# Mutating a nanobody against acylphosphatase

The target is acylphosphatase from Drosophilinae: MGIPDIRQLVTLDFEVYGHVQGLNLTKDTRDRCTKAGITGWVKNSKAGTIVGKMQGPKEEVEKMVTWLSSEGSPGCQIDRCELRNQGNLSRLDYKDFAIRF

The starting nanobody, numbered sequentially rather than by an antibody scheme: QWQLVESGGGLVQAGGSLRLSCTASGRDTNNLPFGWYRQTAGNEREWVAFILPGGLSQYADSVKGRFTISRDNAKNTVYLQMNSLKPEDTAVYYCARLEGVSRYGGPADYWGQGTPVTVSS

Computed backbone of the complex, before any changes:
């Protein structure tokens, strides 16, 4: 028995605070987003945070938000994940998920 | 301007249930996370639960298994179903819009006026 695959696409910007740089968080974010069909980008900020944009199915983006706000990569100490510019999309603006520098 | 209005508080016996409602008005309510907090006299507000726009949620350890947060985006309403209530759940309950989330809640920037809940033994 099949379940209808009607998934709302969403966009958001995120910023992850804590001890979060130098611990493979950008690589793990890219890998997880790629597997989940999420496009966008992530990078280390000059402020010591991890920042980026996620676009994809609402459910998958929310799983990423949960992971970024509580667990992260091994060794990360996440204080919080701030969310900005949240909205609905009819199509993705990116073709993949990339690490930016 | 954001406005959050809580309702559903009251007096209930220990072991009982209440359902709190929070109706939000403002731009783009359906894409924002919301949370519930509670406060007793003389104490700081304590995080209870949050819910993401698509329904993923997280709970404080003290309420896990007893409380359920949910939302109806068509009605711009967030709910807190409180079961198996204990006297220590007595507090004023506040709905909040969250700027971000963490494993222990998240920063909030808009609050309702609160709805009192009293759980008698």
């Amino acid at each position: 028995m099949g379940i209808p695959d009607i998934r709302q696409l969403v966009t958001l910007d995120f910023e992850v605070y804590g001890h979060v740089q130098g611990l493979n968080l950008t690589k793990d974010t890219r890998d997880r987003c790629t597997k989940a069909g999420i496009t966008g980008w992530v990078k280390n900020s000059k402020a010591g945070t991890i920042v980026g944009k996620m676009q994809g199915p609402k459910e998958e983006v929310e799983k990423m938000v949960t992971w970024l706000s509580s667990e992260g990569s091994p060794g990360c100490q996440i204080d919080r994940c701030e969310l900005r510019n949240q909205g609905n999309l009819s199509r993705l603006d990116y073709k993949d998920f990339a690490i930016r520098f | 301007q954001w406005q959050l209005v809580e309702s559903g508080g009251g007096l209930v016996q220990a072991g009982g249930s209440l359902r709190l409602s929070c109706t939000a008005s403002g731009r783009d309510t359906n894409n924002l996370p919301f949370g519930w907090y509670r406060q007793t006299a003389g104490n700081e507000r304590e995080w209870v639960a949050f819910i993401l726009p698509g329904g993923l949620s997280q709970y404080a350890d003290s309420v896990k298994g007893r409380f359920t947060i949910s939302r109806d985006n068509a009605k711009n309403t967030v709910y807190l179903q409180m079961n198996s209530l204990k006297p220590e759940d007595t507090a004023v309950y506040y709905c909040a819009r969250l700027e971000g989330v963490s494993r222990y809640g998240g920063p909030a920037d808009y609050w309702g006026q609160g709805t009192p809940v009293t759980v008698s033994s």

Every structure here is a computed model, and every binding outcome is a prediction from those models, not a measurement.

## Round 1: proline 53 to histidine, glycine 100 to asparagine

The binder's Pro53, in CDR2, grazes target Glu62, while Gly100, in CDR3, lies lightly against the target strand from Cys81 to Leu83. Predicted affinity falls far below that of the parent, our starting design. No reliable pose emerges; perhaps these loops depend on proline's rigidity or glycine's small size.

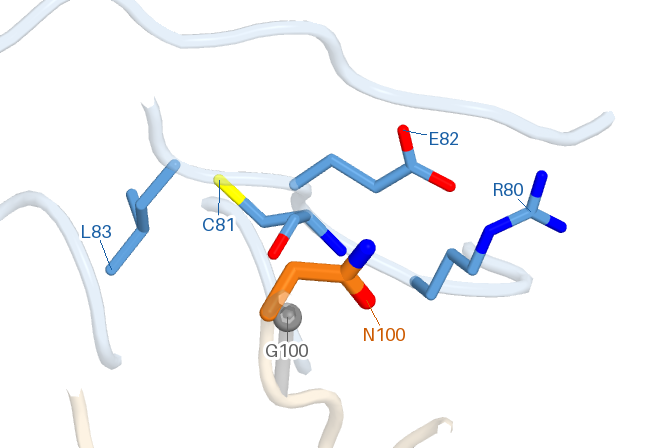
Glycine 100 to asparagine, overlaid on the parent's pose, with the old residue gray, the new orange and target Arg80 to Leu83 blue. The close-ups each come from a single predicted structure, whose polar contacts are dashed; the description keeps to bonds found in a majority of the models.

## Round 2: leucine 52 to phenylalanine, glycine 54 to serine

In CDR2, Leu52 rests on Glu62 and Val65 of a target helix, and Gly54 hydrogen-bonds through its backbone to Glu62. Together these mutations favor binding in the model, and the variant becomes the parent.

Phe52 keeps the same partners. Ser54 retains the backbone bond, adds a hydrogen bond to Glu62 and settles against target Lys58 and Glu59. A hydroxyl suits a carboxylate, and the ring may cover the helix better, but their contributions can't be separated.

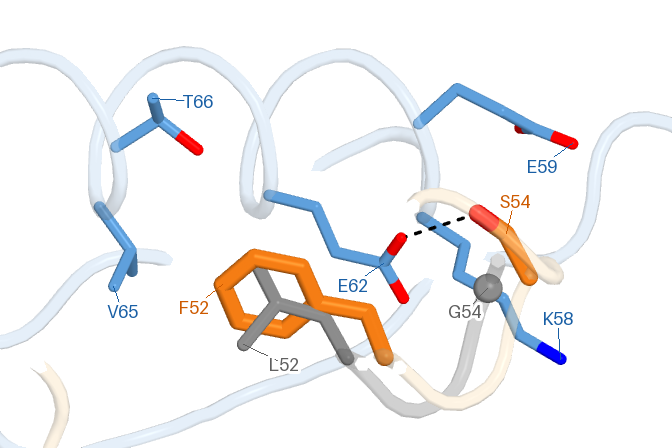
Leucine 52 to phenylalanine and glycine 54 to serine, beside target Lys58, Glu59, Glu62 and Val65.

## Round 3: asparagine 31 to isoleucine, serine 102 to alanine

Asn31, in CDR1, lies against target loop residues Gln86 and Gly87; Ser102, in CDR3, meets target Arg80. Checked in silico, the pair looks like a large downgrade.

Ile31 keeps Gln86 but loses Gly87, Ala102 still meets Arg80, and binder Val101 gains contact with target Ser69. Such small shifts hardly explain the drop, though this polar surface may prefer polar partners.

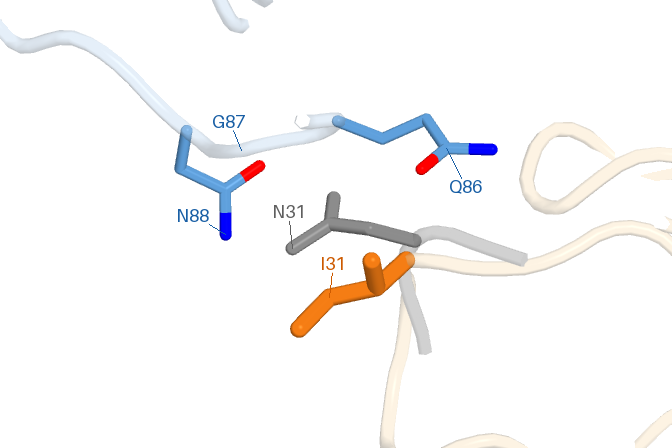
Asparagine 31 to isoleucine, beside target Gln86, Gly87 and Asn88.

## Round 4: leucine 56 to arginine, serine 102 to aspartate

Leu56, in CDR2, leans on target Glu62, and Ser102 on target Arg80. Computed affinity is greatly diminished against the parent. Both new charges look complementary on paper, yet the binder finds no convincing placement. Possibly they cannot pair well enough to repay the cost of shedding water.

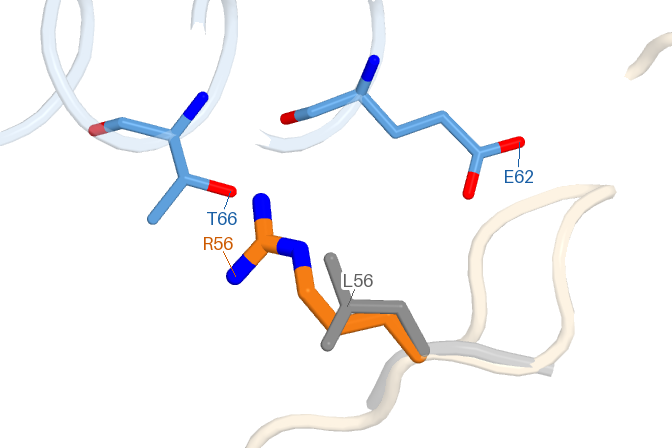
Leucine 56 to arginine, overlaid on the parent's pose near target Glu62 and Thr66.

## Round 5: proline 53 to arginine, serine 54 to alanine

Pro53 skims target Lys58 and Glu62, next to Ser54 with its hydrogen bonds to Glu62. These CDR2 mutations strongly disfavor predicted binding. The pose is uncertain, but alanine lacks the hydroxyl and arginine brings positive charge near Lys58, either of which could hurt.

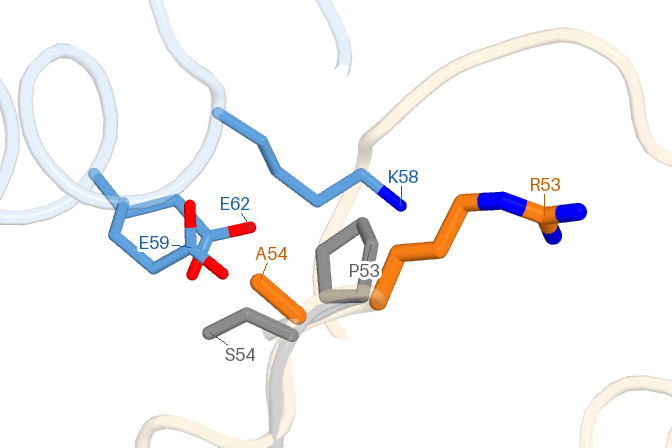
Proline 53 to arginine and serine 54 to alanine, overlaid on the parent's pose near target Lys58, Glu59 and Glu62.

## Round 6: leucine 32 to tyrosine, valine 101 to tyrosine

Leu32, in CDR1, contacts target Gln86, and Val101 pairs backbone to backbone with target Cys81. In silico, this looks like a much poorer binder. No dependable complex forms, and I suspect the added bulk keeps the backbones apart.

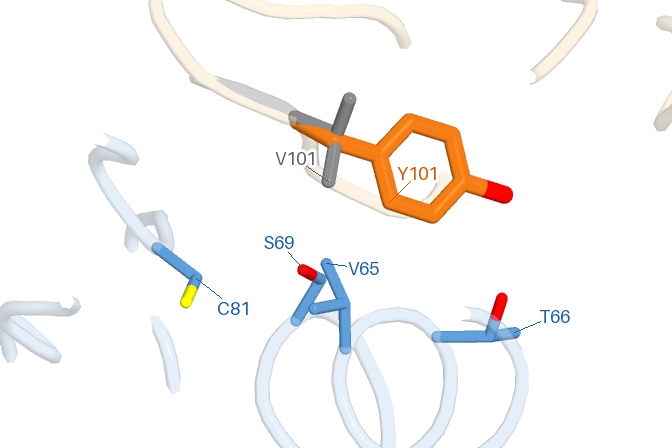
Valine 101 to tyrosine, among target Val65, Thr66, Ser69 and Cys81.

## Round 7: leucine 56 to lysine, proline 107 to leucine

Leu56 sits against target Glu62, and Pro107, in CDR3, against target Arg80. Modelled affinity drops far below the parent's. There are no trustworthy contacts to read, but a positive charge at 56 again accompanies a loss.

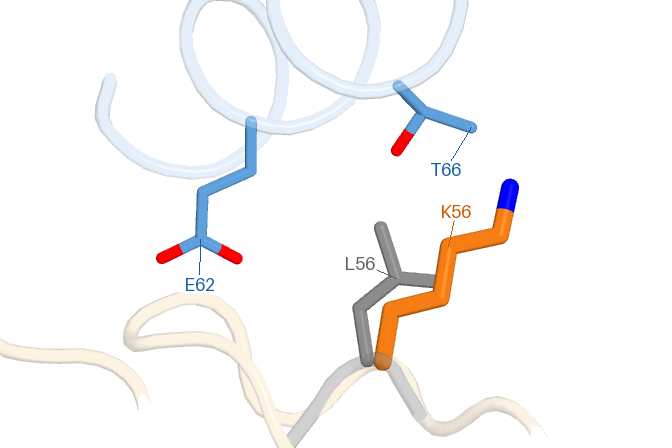
Leucine 56 to lysine, overlaid on the parent's pose near target Glu62 and Thr66.

## Round 8: glutamine 58 to asparagine, proline 107 to leucine

The binder's Gln58, in CDR2, only brushes target Thr66, while Pro107 rests on target Arg80. The mutations have a roughly neutral influence on predicted binding, so the parent stays.

Asn58 makes no lasting contact, Leu107 lies against target Glu82, and binder Arg103 gains a backbone bond with target Ser69. Since Leu107 is tolerated here, Lys56 is the likelier culprit in round 7.

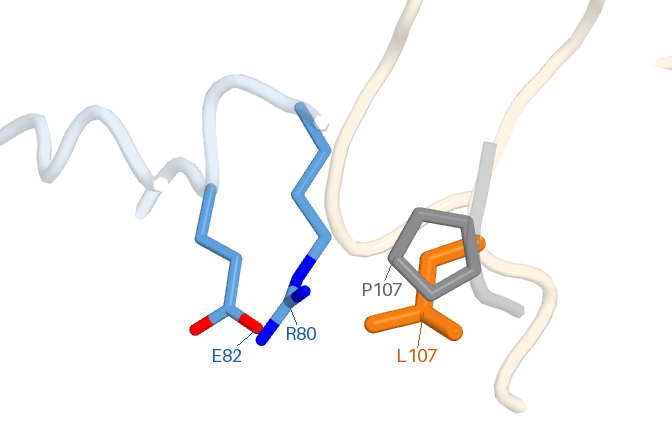
Proline 107 to leucine, beside target Arg80 and Glu82.

## Round 9: serine 54 to arginine, arginine 103 to asparagine

Ser54 bonds to target Glu62; Arg103 lies against target Ser70 and hydrogen-bonds to its backbone. The computed verdict is a large downgrade. The binder has no settled position, plausibly because arginine crowds serine's niche or asparagine is too short to reach Ser70.

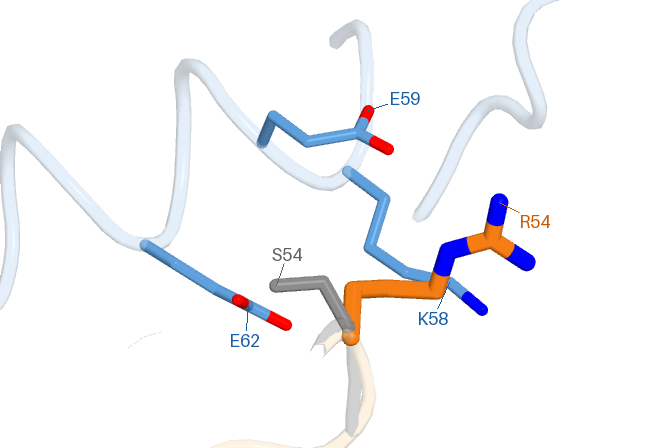
Serine 54 to arginine, overlaid on the parent's pose near target Lys58, Glu59 and Glu62.

## Round 10: asparagine 30 to glutamate, arginine 103 to lysine

Asn30, in CDR1, has no regular partner, and Arg103 engages Ser70 on the target helix. Predicted affinity improves over the parent, and both mutations are carried forward.

Glu30 now hydrogen-bonds to target Asn88, probably helped by its longer reach. Lys103 stays against Ser70, trading the bond there for a backbone pairing with target Ser69. Either change could supply the gain.

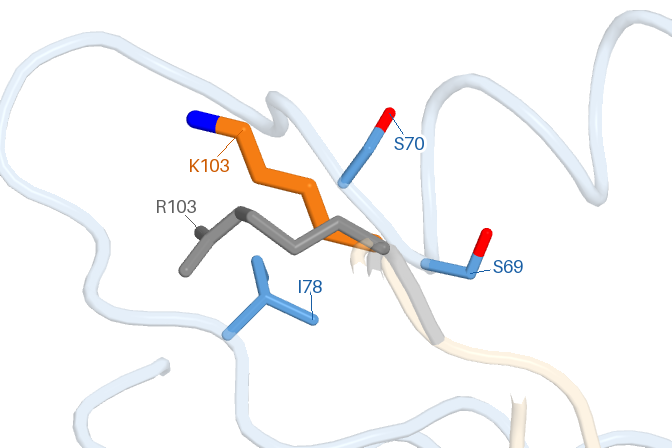
Arginine 103 to lysine, beside target Ser69, Ser70 and Ile78.

## Round 11: proline 33 to asparagine, leucine 56 to valine

Pro33, in CDR1, grazes target Leu83 and Gln86, and Leu56 contacts target Glu62. In the model, these mutations weigh heavily against binding. With no credible pose, I can only suggest that CDR1 loosens without proline, or that the shorter valine misses Glu62.

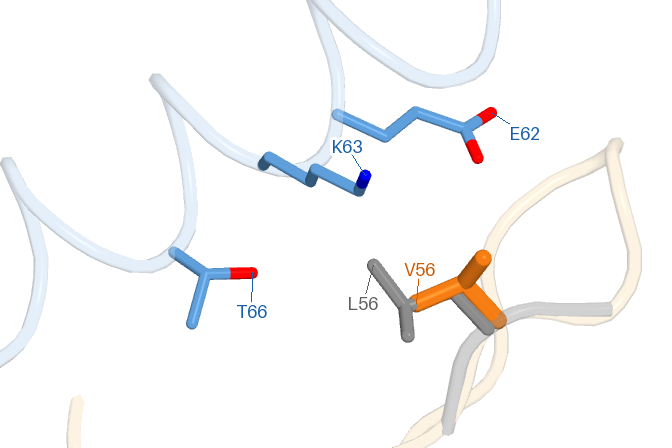
Leucine 56 to valine, beside target Glu62, Lys63 and Thr66.

## Round 12: glutamate 99 to tyrosine, glycine 100 to glutamate

Glu99 pairs its backbone with target Leu83, and Gly100 runs along the same strand. Checked computationally, this looks like a severe downgrade. The complex is unresolved; a side chain at 100 may obstruct the pairing, which would also fit round 1.

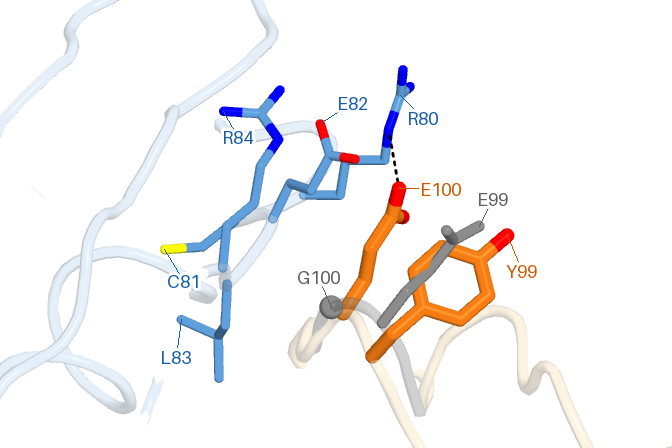
Glutamate 99 to tyrosine and glycine 100 to glutamate, along target Arg80 to Arg84.

## Round 13: glutamine 58 to tryptophan, proline 107 to arginine

Gln58 just reaches target Thr66, and Pro107 lies on target Arg80. Expected affinity is much lower than the parent's.

Trp58 rests on Thr66, and Arg107 forms a salt bridge with target Glu82 but also sits close to Arg80. Repulsion between the arginines may outweigh the bridge, though the tryptophan could share the blame.

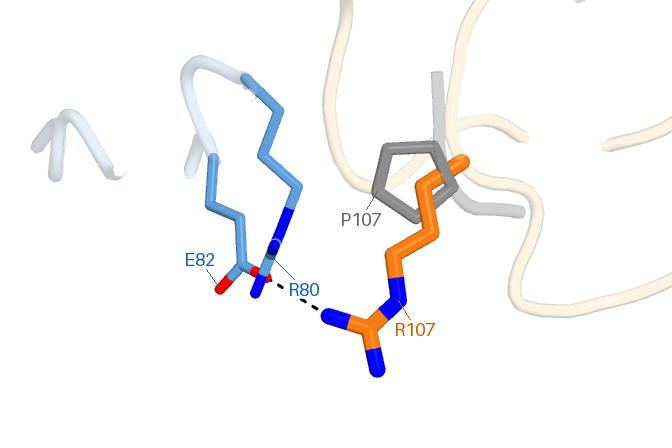
Proline 107 to arginine, beside target Arg80 and Glu82.

## Round 14: glutamine 58 to histidine, glutamate 99 to aspartate

Gln58 skims target Thr66, and Glu99 holds target Leu83 through the main chain. The influence on modelled binding is about neutral, and the parent is kept.

His58 lies against Thr66 and hydrogen-bonds to it without evident net benefit. Asp99 preserves the Leu83 bond, as one might expect of a backbone interaction.

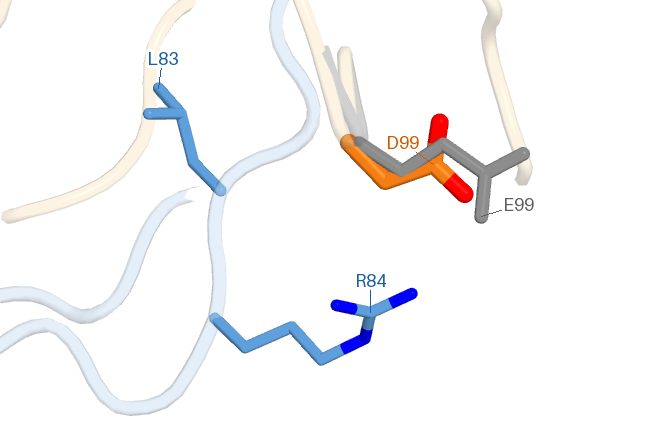
Glutamate 99 to aspartate, beside target Leu83 and Arg84.

## Round 15: serine 54 to threonine, lysine 103 to threonine

Ser54 nestles among target Lys58, Glu59 and Glu62, while Lys103 meets target Ser69 and Ser70. In silico, the pair looks far worse. No clear pose results. Threonine keeps a hydroxyl, but its branching may crowd position 54 or strain the backbone at 103.

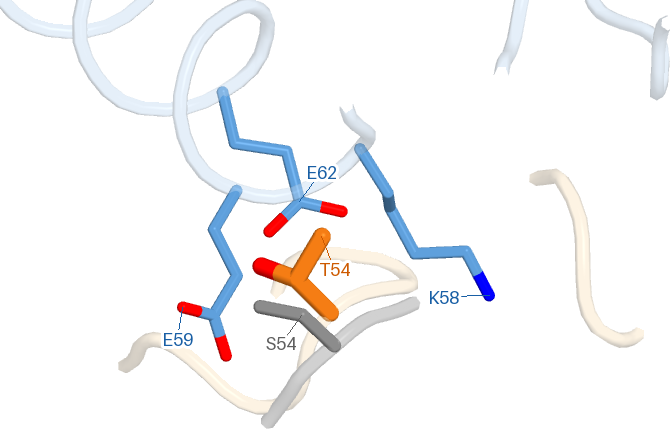
Serine 54 to threonine, overlaid on the parent's pose near target Lys58, Glu59 and Glu62.

## Round 16: leucine 56 to lysine, lysine 103 to arginine

Leu56 touches target Glu62, and Lys103 pairs with the backbone of target Ser69. Predicted affinity is sharply reduced from the parent's. The contacts are unreadable, but Arg103 works in earlier parents, so suspicion again falls on Lys56.

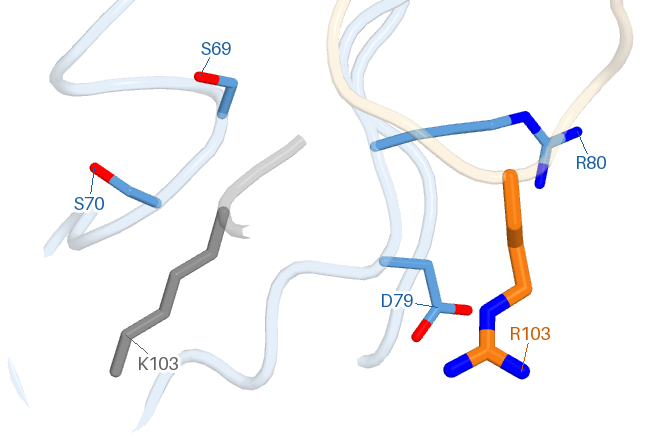
Lysine 103 to arginine, overlaid on the parent's pose near target Ser69, Ser70, Asp79 and Arg80.

## Round 17: phenylalanine 52 to methionine, serine 54 to asparagine

Phe52 covers target Glu62 and Val65, with Ser54 bonded to Glu62 alongside. These mutations strongly disfavor computed binding. The placement is unreliable. Because leucine is tolerated at 52, I suspect the larger residue at 54 more than the methionine.

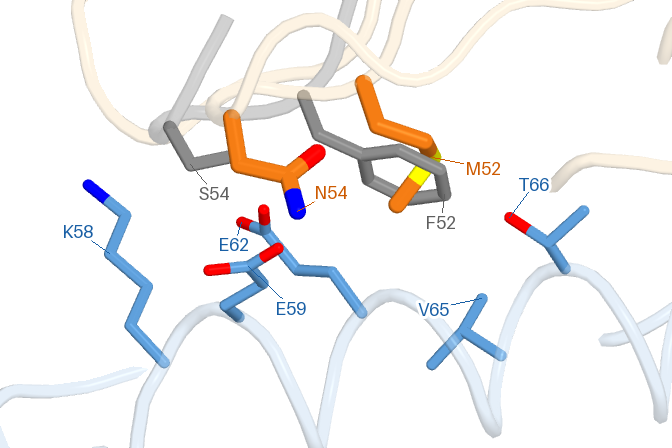
Phenylalanine 52 to methionine and serine 54 to asparagine, beside target Lys58, Glu59, Glu62 and Val65.

## Round 18: asparagine 31 to tryptophan, phenylalanine 52 to arginine

Asn31 contacts target Gln86 and Gly87, and Phe52 target Glu62 and Val65. The calculation points to a major downgrade. It offers no firm pose; tryptophan may overfill the space by the loop, and arginine seems a poor partner for Val65.

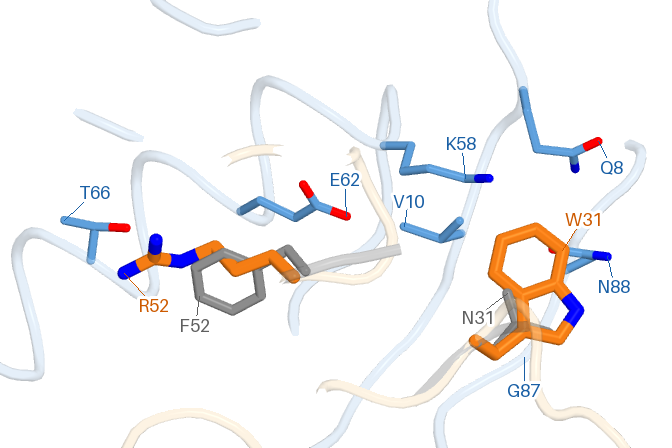
Asparagine 31 to tryptophan and phenylalanine 52 to arginine, overlaid on the parent's pose near target Val10, Glu62, Gly87 and Asn88.

## Round 19: serine 54 to histidine, serine 102 to methionine

Ser54 bonds to target Glu62, and Ser102 sits against target Arg80. Modelled affinity ends up far below the parent's. No convincing complex appears, perhaps because one or both sites need a small polar residue.

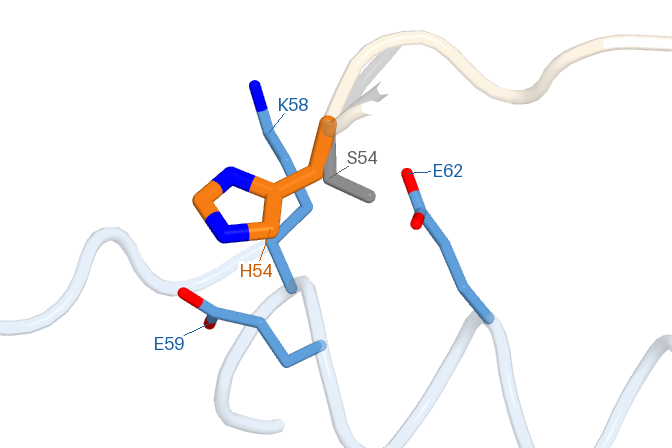
Serine 54 to histidine, beside target Lys58, Glu59 and Glu62.

## What this target wants from a binder

The best design comes from round 10. It carries Glu30, Phe52, Ser54 and Lys103, has a confidently modelled interface, and is predicted to bind far better than the start.

Its sequence: QWQLVESGGGLVQAGGSLRLSCTASGRDTENLPFGWYRQTAGNEREWVAFIFPSGLSQYADSVKGRFTISRDNAKNTVYLQMNSLKPEDTAVYYCARLEGVSKYGGPADYWGQGTPVTVSS

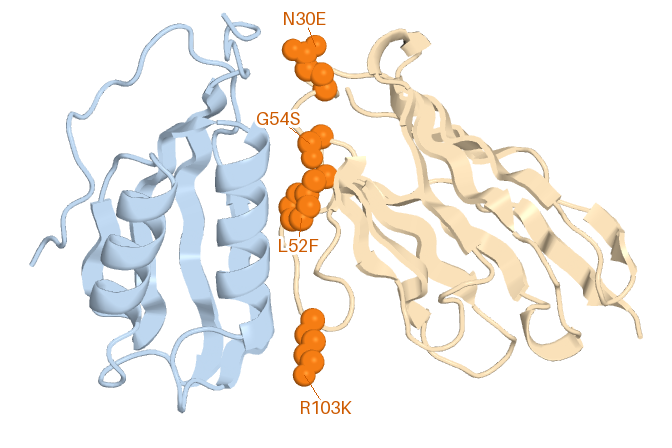
The final complex, with the target pale blue, the binder pale orange and side chains that differ from the start as orange spheres.

On the target helix, the predictions favor hydrophobic binder residues, Phe52 over Glu62 and Val65 and Leu56 against Glu62, with a small hydrogen-bond donor, Ser54, between them. In CDR3, they favor keeping the backbone bonds from positions 99, 101 and 103 to target Leu83, Cys81 and Ser69, with glycine at 100, valine at 101, serine at 102 and a long basic residue at 103. In CDR1, polar Glu30 and Asn31 suit the target loop from Gln86 to Asn88.

The models tolerate asparagine or histidine at binder position 58, aspartate at 99 and leucine at 107. They argue against replacing Ser54, adding bulk at 100 or 101, and placing positive charge at 56 or 107, however inviting the nearby glutamates look. Because the mutations all come in pairs, these single-position preferences remain inferences.